Edits to a minibinder against a bacterial MaoC-like domain-containing protein

The site on this bacterial MaoC-like domain-containing protein posed a mixed chemical problem. One side was the edge of a beta strand, with backbone groups available for hydrogen bonding and charged side chains nearby. The other was a helical surface rich in aromatic and methionine residues. A 64-residue binder with a short strand and three helices had to meet both at once.

Target sequence: MVRYFSDVEIGEEMGPLKRVVNRSDVVAFSNIWRNEESLAGPTFFTDSEEAQREGLPGVIVPGPMSMAFLAQLLTTWAEGGWVRKLDVVFRQTVPHDTPLQIVGIVTDKYEAEGEGCVECDLYLEKEDGDRLVGGQAILVLPFESERT

Starting binder sequence: MREYPKRVSLDAEENNDKELAILEALAVAISSPDEEEIEEARRRITEVLKEEGMTFDEFERLFN

Computed backbone of the complex, before any changes:
Amino acid sequence: MVRYFSDVEIGEEMGPLKRVVNRSDVVAFSNIWRNEESLAGPTFFTDSEEAQREGLPGVIVPGPMSMAFLAQLLTTWAEGGWVRKLDVVFRQTVPHDTPLQIVGIVTDKYEAEGEGCVECDLYLEKEDGDRLVGGQAILVLPFESERT
Amino acid sequence: MREYPKRVSLDAEENNDKELAILEALAVAISSPDEEEIEEARRRITEVLKEEGMTFDEFERLFN
């Protein structure tokens, strides 16, 4: 159902999206853009020996995968809208096999240049509240006058 | 080797519309139960990467 600018309240919560990422999920993610003739060697996202060479405590969730979860939260919430800006700070690596939640909260709404804009804070965190990734986004939502 | 905190800023009006498009397609591909949606998302990602002259490994490095 389309979310109109007028429907949004400051302090409104988004999510939670709940995720647990294992090795096969990371492999499936990596295969999205690969074809049968494209070979990928071990990466620090999927191979513990490679992670050790990079100085990491173990395999991690790829940054683009974490960003895709944040984008999914936004696009699921903002049906009929679009993401204008996504600013993210990776504070810690995101581990495999750990329950995560992706959440957001509306912090502001305003009209600018004929568009309905909504700002929000975002977090990717462990269930204990340990915030691994934080950020902000600006969304553009339709006006009710644009209903078709 | 990797330094934290690491900051990534994508703004559709400051020439990051392609990166945002890739992320939105990735969001579809990792969540969709529909193989046709996944395949369309793959095609879109490949198309955008080609337009940017970028491999996916190079795209991943923007975030890692």

All structures and binding outcomes here were computed, and none was measured.

At the start, binder K6, V8, L10 and A12 paired through their backbones with target F90, V88, L86 and R84. The binder's first helix lay across target F29, I32, M67 and A68, its second reached target I32, and its third met target W33 and P64. Each candidate was built on the best design so far, called the template, and compared with it. Edited positions always belong to the binder.

1. Introduced together, R7F, L10A and A12I were a large setback for predicted binding. R7 had rested against target V89, while L10 and A12 had paired with target L86 and R84. The candidate could not be placed reliably, so its contacts were unknown. Backbone hydrogen bonds can survive a change of side chain, but trimming L10 or adding bulk at A12 may have unsettled the strand.

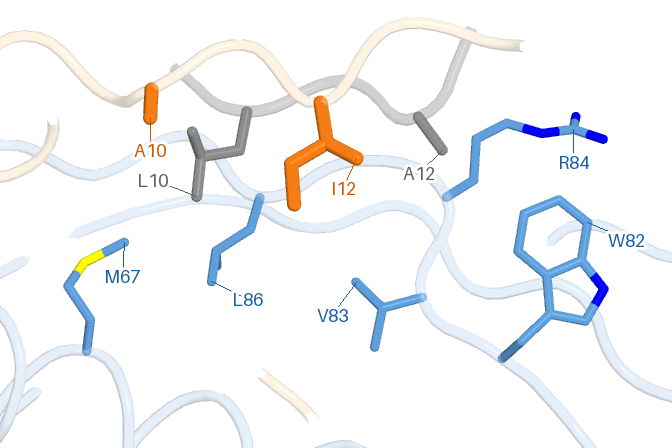
A12I and L10A, laid onto the earlier pose near target M67, R84 and L86, with old side chains gray, new ones orange and target residues blue. Only one of the repeated predictions is pictured each time, with dashes for its possible hydrogen bonds; only those that persist from model to model count as bonds in the text.

2. With I30L and L62I, predicted affinity was higher than the template's. In the first helix, I30 had touched target F29, A68 and F69; L30 kept F29 and reached target M65 instead. Leucine branches farther from the backbone and favors helices, which may have suited this hydrophobic recess. Position 62 had no lasting target contact before or after, though an effect through the binder's fold remained possible. Both edits entered the template.

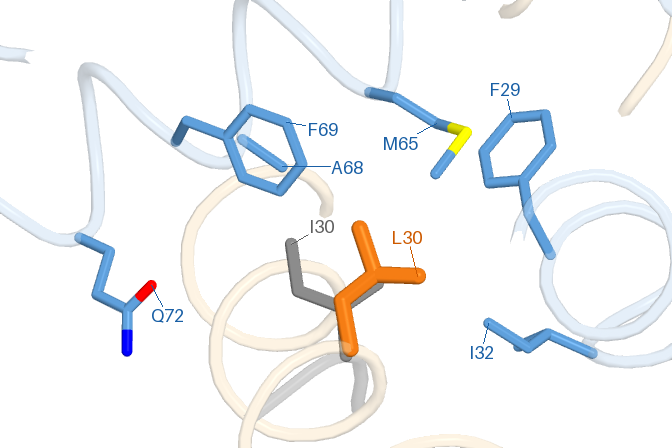
I30L among target F29, M65, A68 and F69.

3. With E13I and F63Y, the binder likely ranked far below the template. I13 stayed against target R84 but lost the glutamate's salt bridge to it, along with a potentially repulsive approach to target E115. In the third helix, Y63 met target G63, P64 and M67 just as F63 had. Either the lost charge pair or a hydroxyl placed on a nonpolar surface could have been costly.

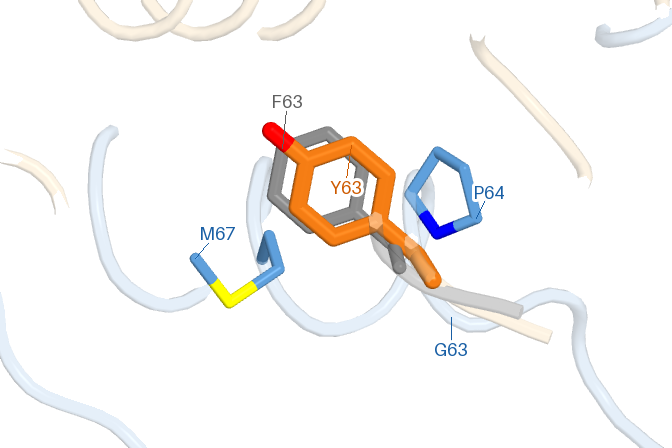
F63Y beside target G63, P64 and M67.

4. The edits V8S, D11E and R42I together dealt a large setback to modelled binding. S8 kept its backbone bond to target V88 and touched target M67, but gave up valine's contact with target F90. E11 still lay against target K85, and I42 against target I32. The salt bridge from binder E13 also disappeared. Replacing a hydrophobic, strand-favoring valine with serine seemed a plausible cause, although it was not isolated.

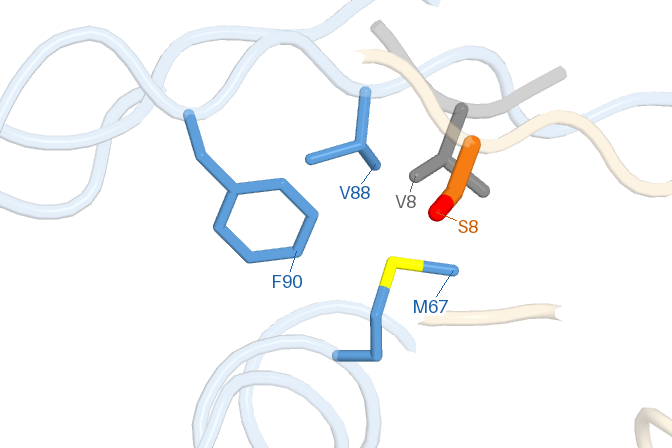
V8S near target M67, V88 and F90.

5. The M1K, D11S candidate's computed affinity was much lower than the template's. M1 had only grazed target E54, and K1 found no regular partner. D11 had lain against target K85, whereas S11 merely brushed K85 and R84, and binder A12 and E13 lost side-chain interactions with target R84. An acid beside these basic residues may have helped hold the end of the strand.

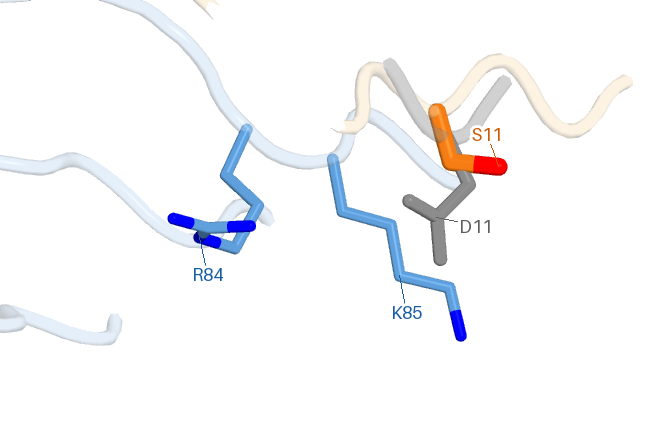
D11S beside target R84 and K85.

6. Carrying R7Y, L26N and A29L, the binder was predicted to rank far below the template. Y7 retained target V89, and binder L29 retained target I32. The clearer change came in the middle of the first helix, where L26 had touched target F29, P64 and A68, and N26 touched F29 and W33. An amide among these nonpolar groups would probably shed water without finding good hydrogen bonds in return.

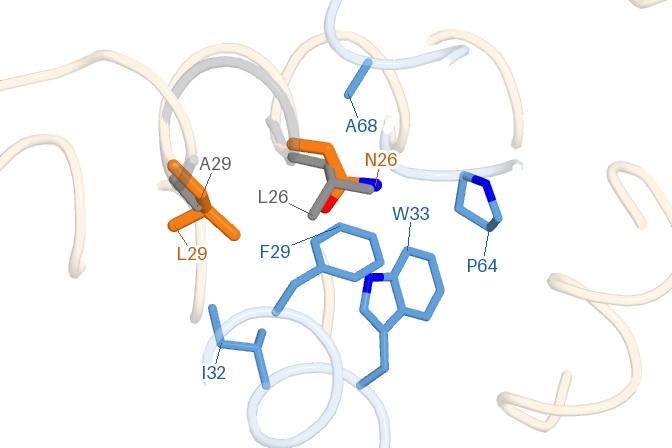
L26N and A29L near target F29, I32, W33, P64 and A68.

7. Together, M1L, E13L and E60D were a neutral change for predicted binding, and the template stayed. L1 was free of lasting contacts, and the shorter D60 only skimmed target P64. L13 lay against target R84 without a salt bridge and removed the like-charge approach to target E115. The bridge thus appeared dispensable, which shifted suspicion in candidate 3 toward F63Y, though isoleucine and leucine need not behave alike.

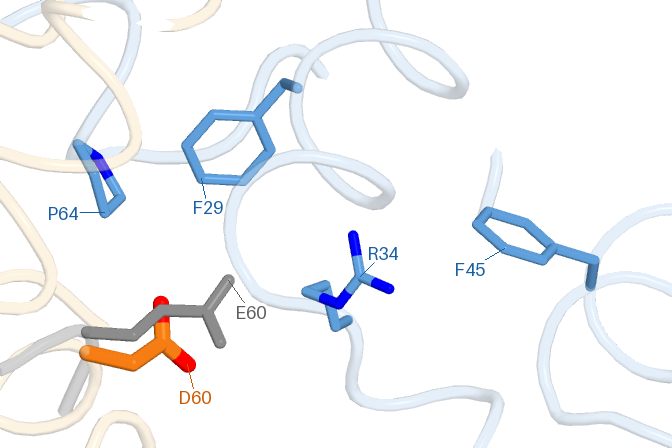
E60D near target F29, F45 and P64.

8. With L23I, E24L and R42I, modelled affinity rose far above the template's. I23 kept target M67 and added P64. Position 24 exchanged a glutamate against target T75 for a leucine against target V83, and I42 extended from target I32 to W33. Binder L10 also reached target M67, and binder A27 reached target A71. Replacing charged side chains with aliphatic ones plausibly completed the hydrophobic face, but no edit could be credited alone. R42I had also been in candidate 4, so it did not guarantee a gain. All three were carried forward.

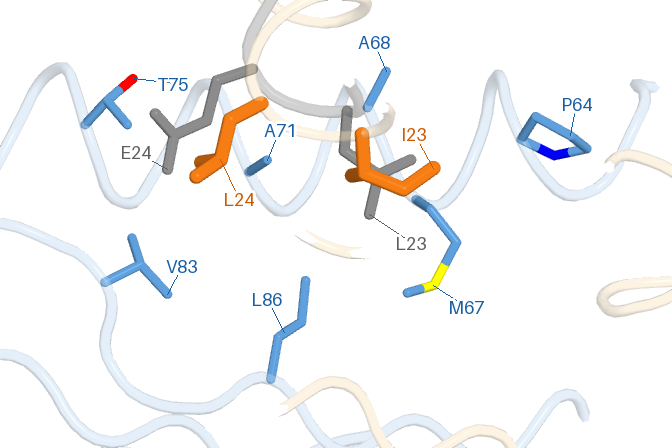
L23I and E24L near target P64, M67, T75 and V83.

9. The combination R7F, E13S and L26R likely placed the binder far below the template. No trustworthy complex emerged to show what became of the contacts of R7 with target V89, E13 with target R84 and L26 with target F29. A charge on the hydrophobic face at position 26 was one reasonable suspect. R7F, shared with candidate 1, was another.

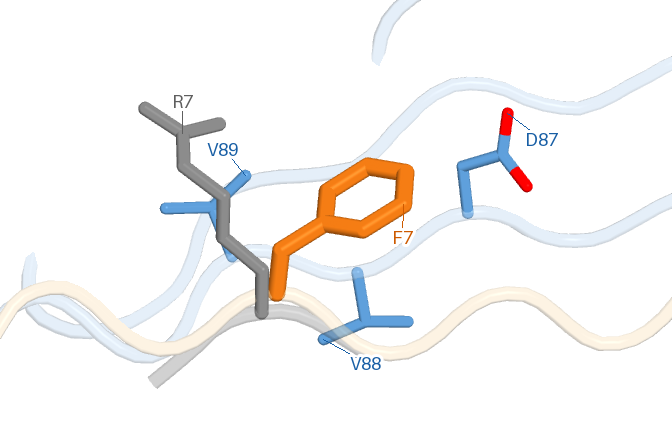
R7F beside target D87, V88 and V89.

10. Introduced into the template, R2H, R7H and F56L were a setback for computed binding. R2 had lain against target F44 and L56, while H2 only grazed target E54. H7 kept target V89. In the third helix, binder F56 had spanned target F29 and W33, and its leucine replacement held W33 alone. The loss may have reflected reduced aromatic packing, the removal of the arginines, or both.

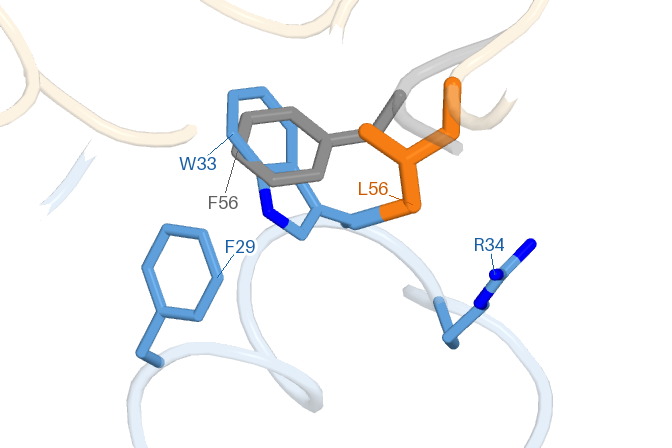
F56L beside target F29, W33 and R34.

11. The predicted affinity of the L26F, F63L candidate was much lower than the template's. F26 kept target F29 and added W33. L63 kept target P64 and M67 but lost G63 and F90, so it no longer linked the target's helix to its strand. Both replacements were hydrophobic, which suggested that shape mattered: a ring might have crowded position 26, or leucine might have underfilled position 63.

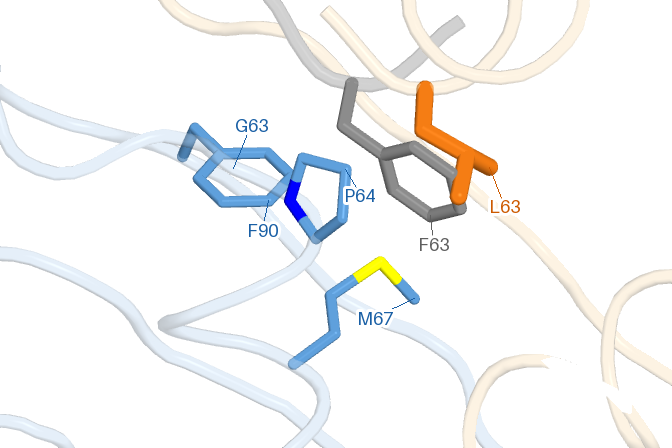
F63L among target G63, P64, M67 and F90.

12. With L20Q, D57E and E60L, the binder was expected to rank far below the template. L20 had lightly touched target V83, R84 and L86, D57 had formed a salt bridge with target R34, and E60 had lain against target F45 and P64. The candidate's placement was too uncertain to read, and the old contacts did not single out a cause.

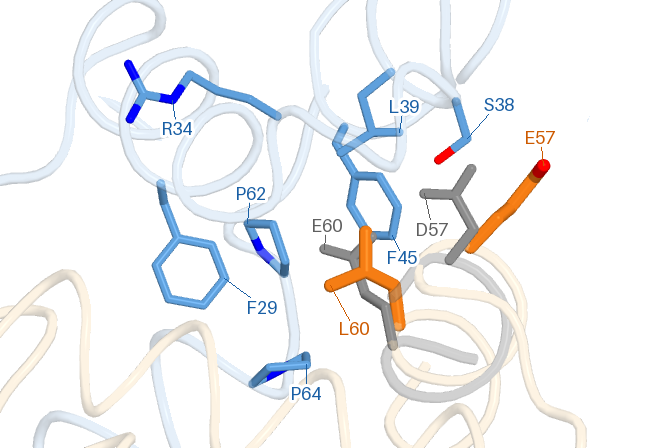
E60L and D57E near target R34, F45 and P64.

13. The pair V8I and E13L was neutral for modelled binding, and neither was kept. I8 preserved both the backbone bond to target V88 and the contact with target F90, consistent with a preference for a branched hydrophobic residue here. L13 again traded the salt bridge for simple contact with target R84, at no evident cost.

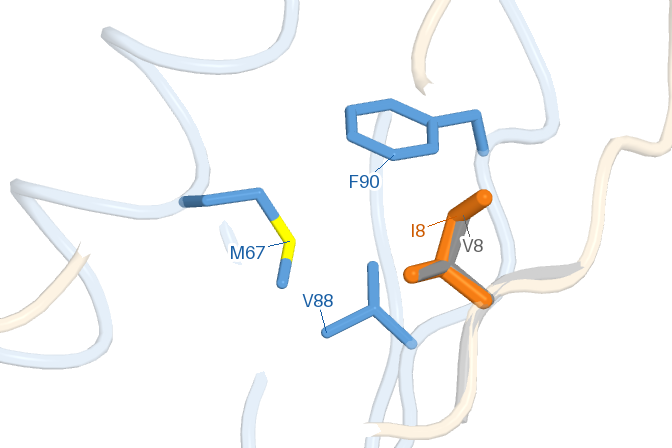
V8I near target M67, V88 and F90.

14. For Y4I with L24N, computed affinity fell below the template's. Y4, in the loop before the strand, had covered target F90 and T93, but I4 made no lasting contact. N24 lost target V83 and only brushed A71 and T75, while binder I23 and A27 lost target P64 and A71, respectively. Each edit removed nonpolar contact, so either could have contributed.

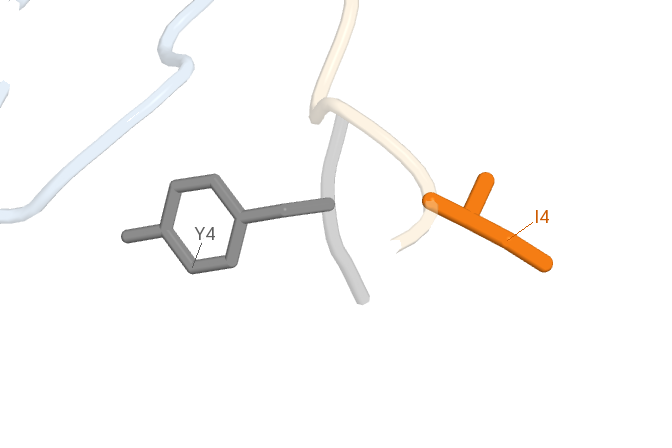
Y4I, with the old binder laid onto the new pose and no target residue close enough to be drawn.

15. With F56L, E60D and F63Y, the binder likely ranked far below the template. Binder L56 again lost target F29, now touching W33 and R34. D60 left target F45 and P64 and only grazed W33. Y63 kept target G63, P64 and M67 but lost F90. Since E60D had appeared in a neutral candidate, the phenylalanine replacements were the likelier causes.

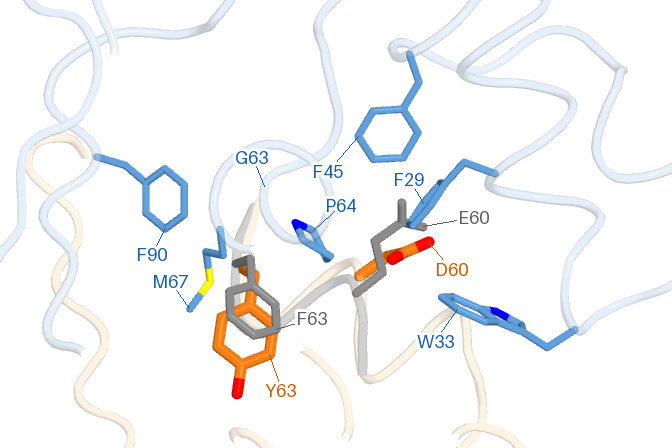
F63Y and E60D near target W33, F45, P64, M67 and F90.

16. Introduced together, M1S, A21E and E60S left predicted binding about the same, and the template was retained. S1 lost faint contacts with target E54 and G55, and position 21 remained off the interface. S60 gave up target F45 but kept P64, which binder F56 now also reached. A small side chain seemed sufficient at position 60.

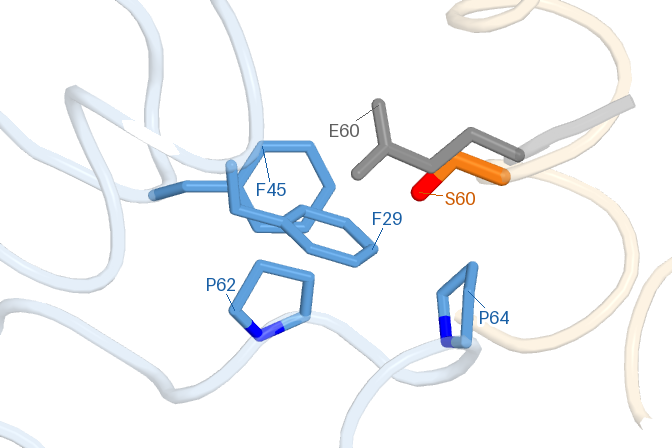
E60S near target F29, F45, P62 and P64.

17. With N16T, T46K and E60S, modelled affinity was higher than the template's. Loop position 16 had no lasting target contact in either form. In the second helix, T46 had only skimmed target W33, whereas K46 lay against it; lysine's long chain and positive charge can both suit an indole ring. S60 and binder F56 met target P64 as in candidate 16. Because that candidate had been neutral, T46K offered the most direct explanation, though N16T could not be excluded. All three edits were kept.

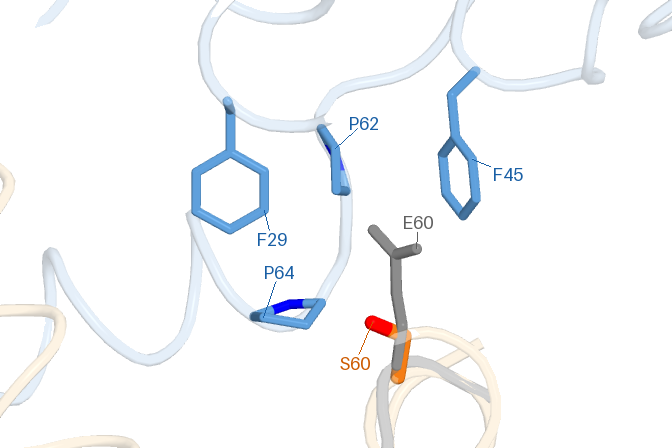
E60S beside target F29, F45, P62 and P64.

Candidate 17 was the best design overall, with a confidently modelled interface and predicted binding far above that of the start. It carried N16T, L23I, E24L, I30L, R42I, T46K, E60S and L62I.

Final binder sequence: MREYPKRVSLDAEENTDKELAIILALAVALSSPDEEEIEEAIRRIKEVLKEEGMTFDEFSRIFN

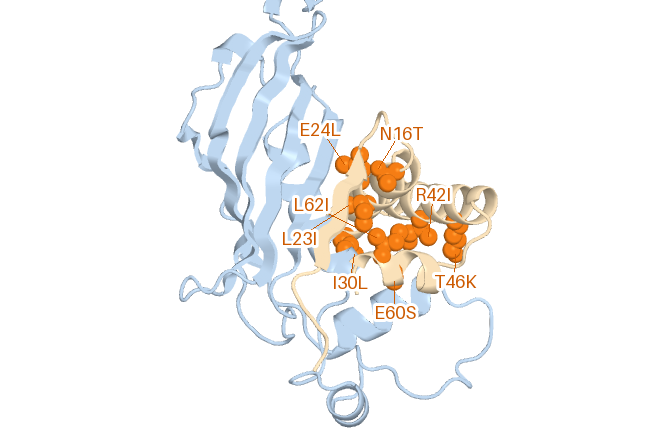
The whole final complex, with the target pale blue, the binder pale orange and side chains that differ from the start as orange spheres.

The predictions favored a paired strand beside a broad hydrophobic face, though every candidate combined edits and single-position preferences remained inferences. Along target R84 to F90, they favored backbone pairing from binder K6, V8, L10 and A12, with valine or isoleucine at position 8 and Y4 covering target F90. R7 and D11 were present in every candidate that held level or improved. Position 13 accepted glutamate or leucine.

On the helices, the predictions favored aliphatic side chains at binder 23, 24, 26 and 30, facing target M67, V83, F29 and M65. Target W33 was surrounded by binder I42, I45, K46 and F56, while binder F63 spanned target G63, P64, M67 and F90 and a small serine sufficed at 60. The changes to avoid, on this evidence, were polar residues at 8, 24 or 26, a bulky ring at 26, aromatic replacements for R7, and tyrosine or leucine at 63 or leucine at 56 in place of phenylalanine.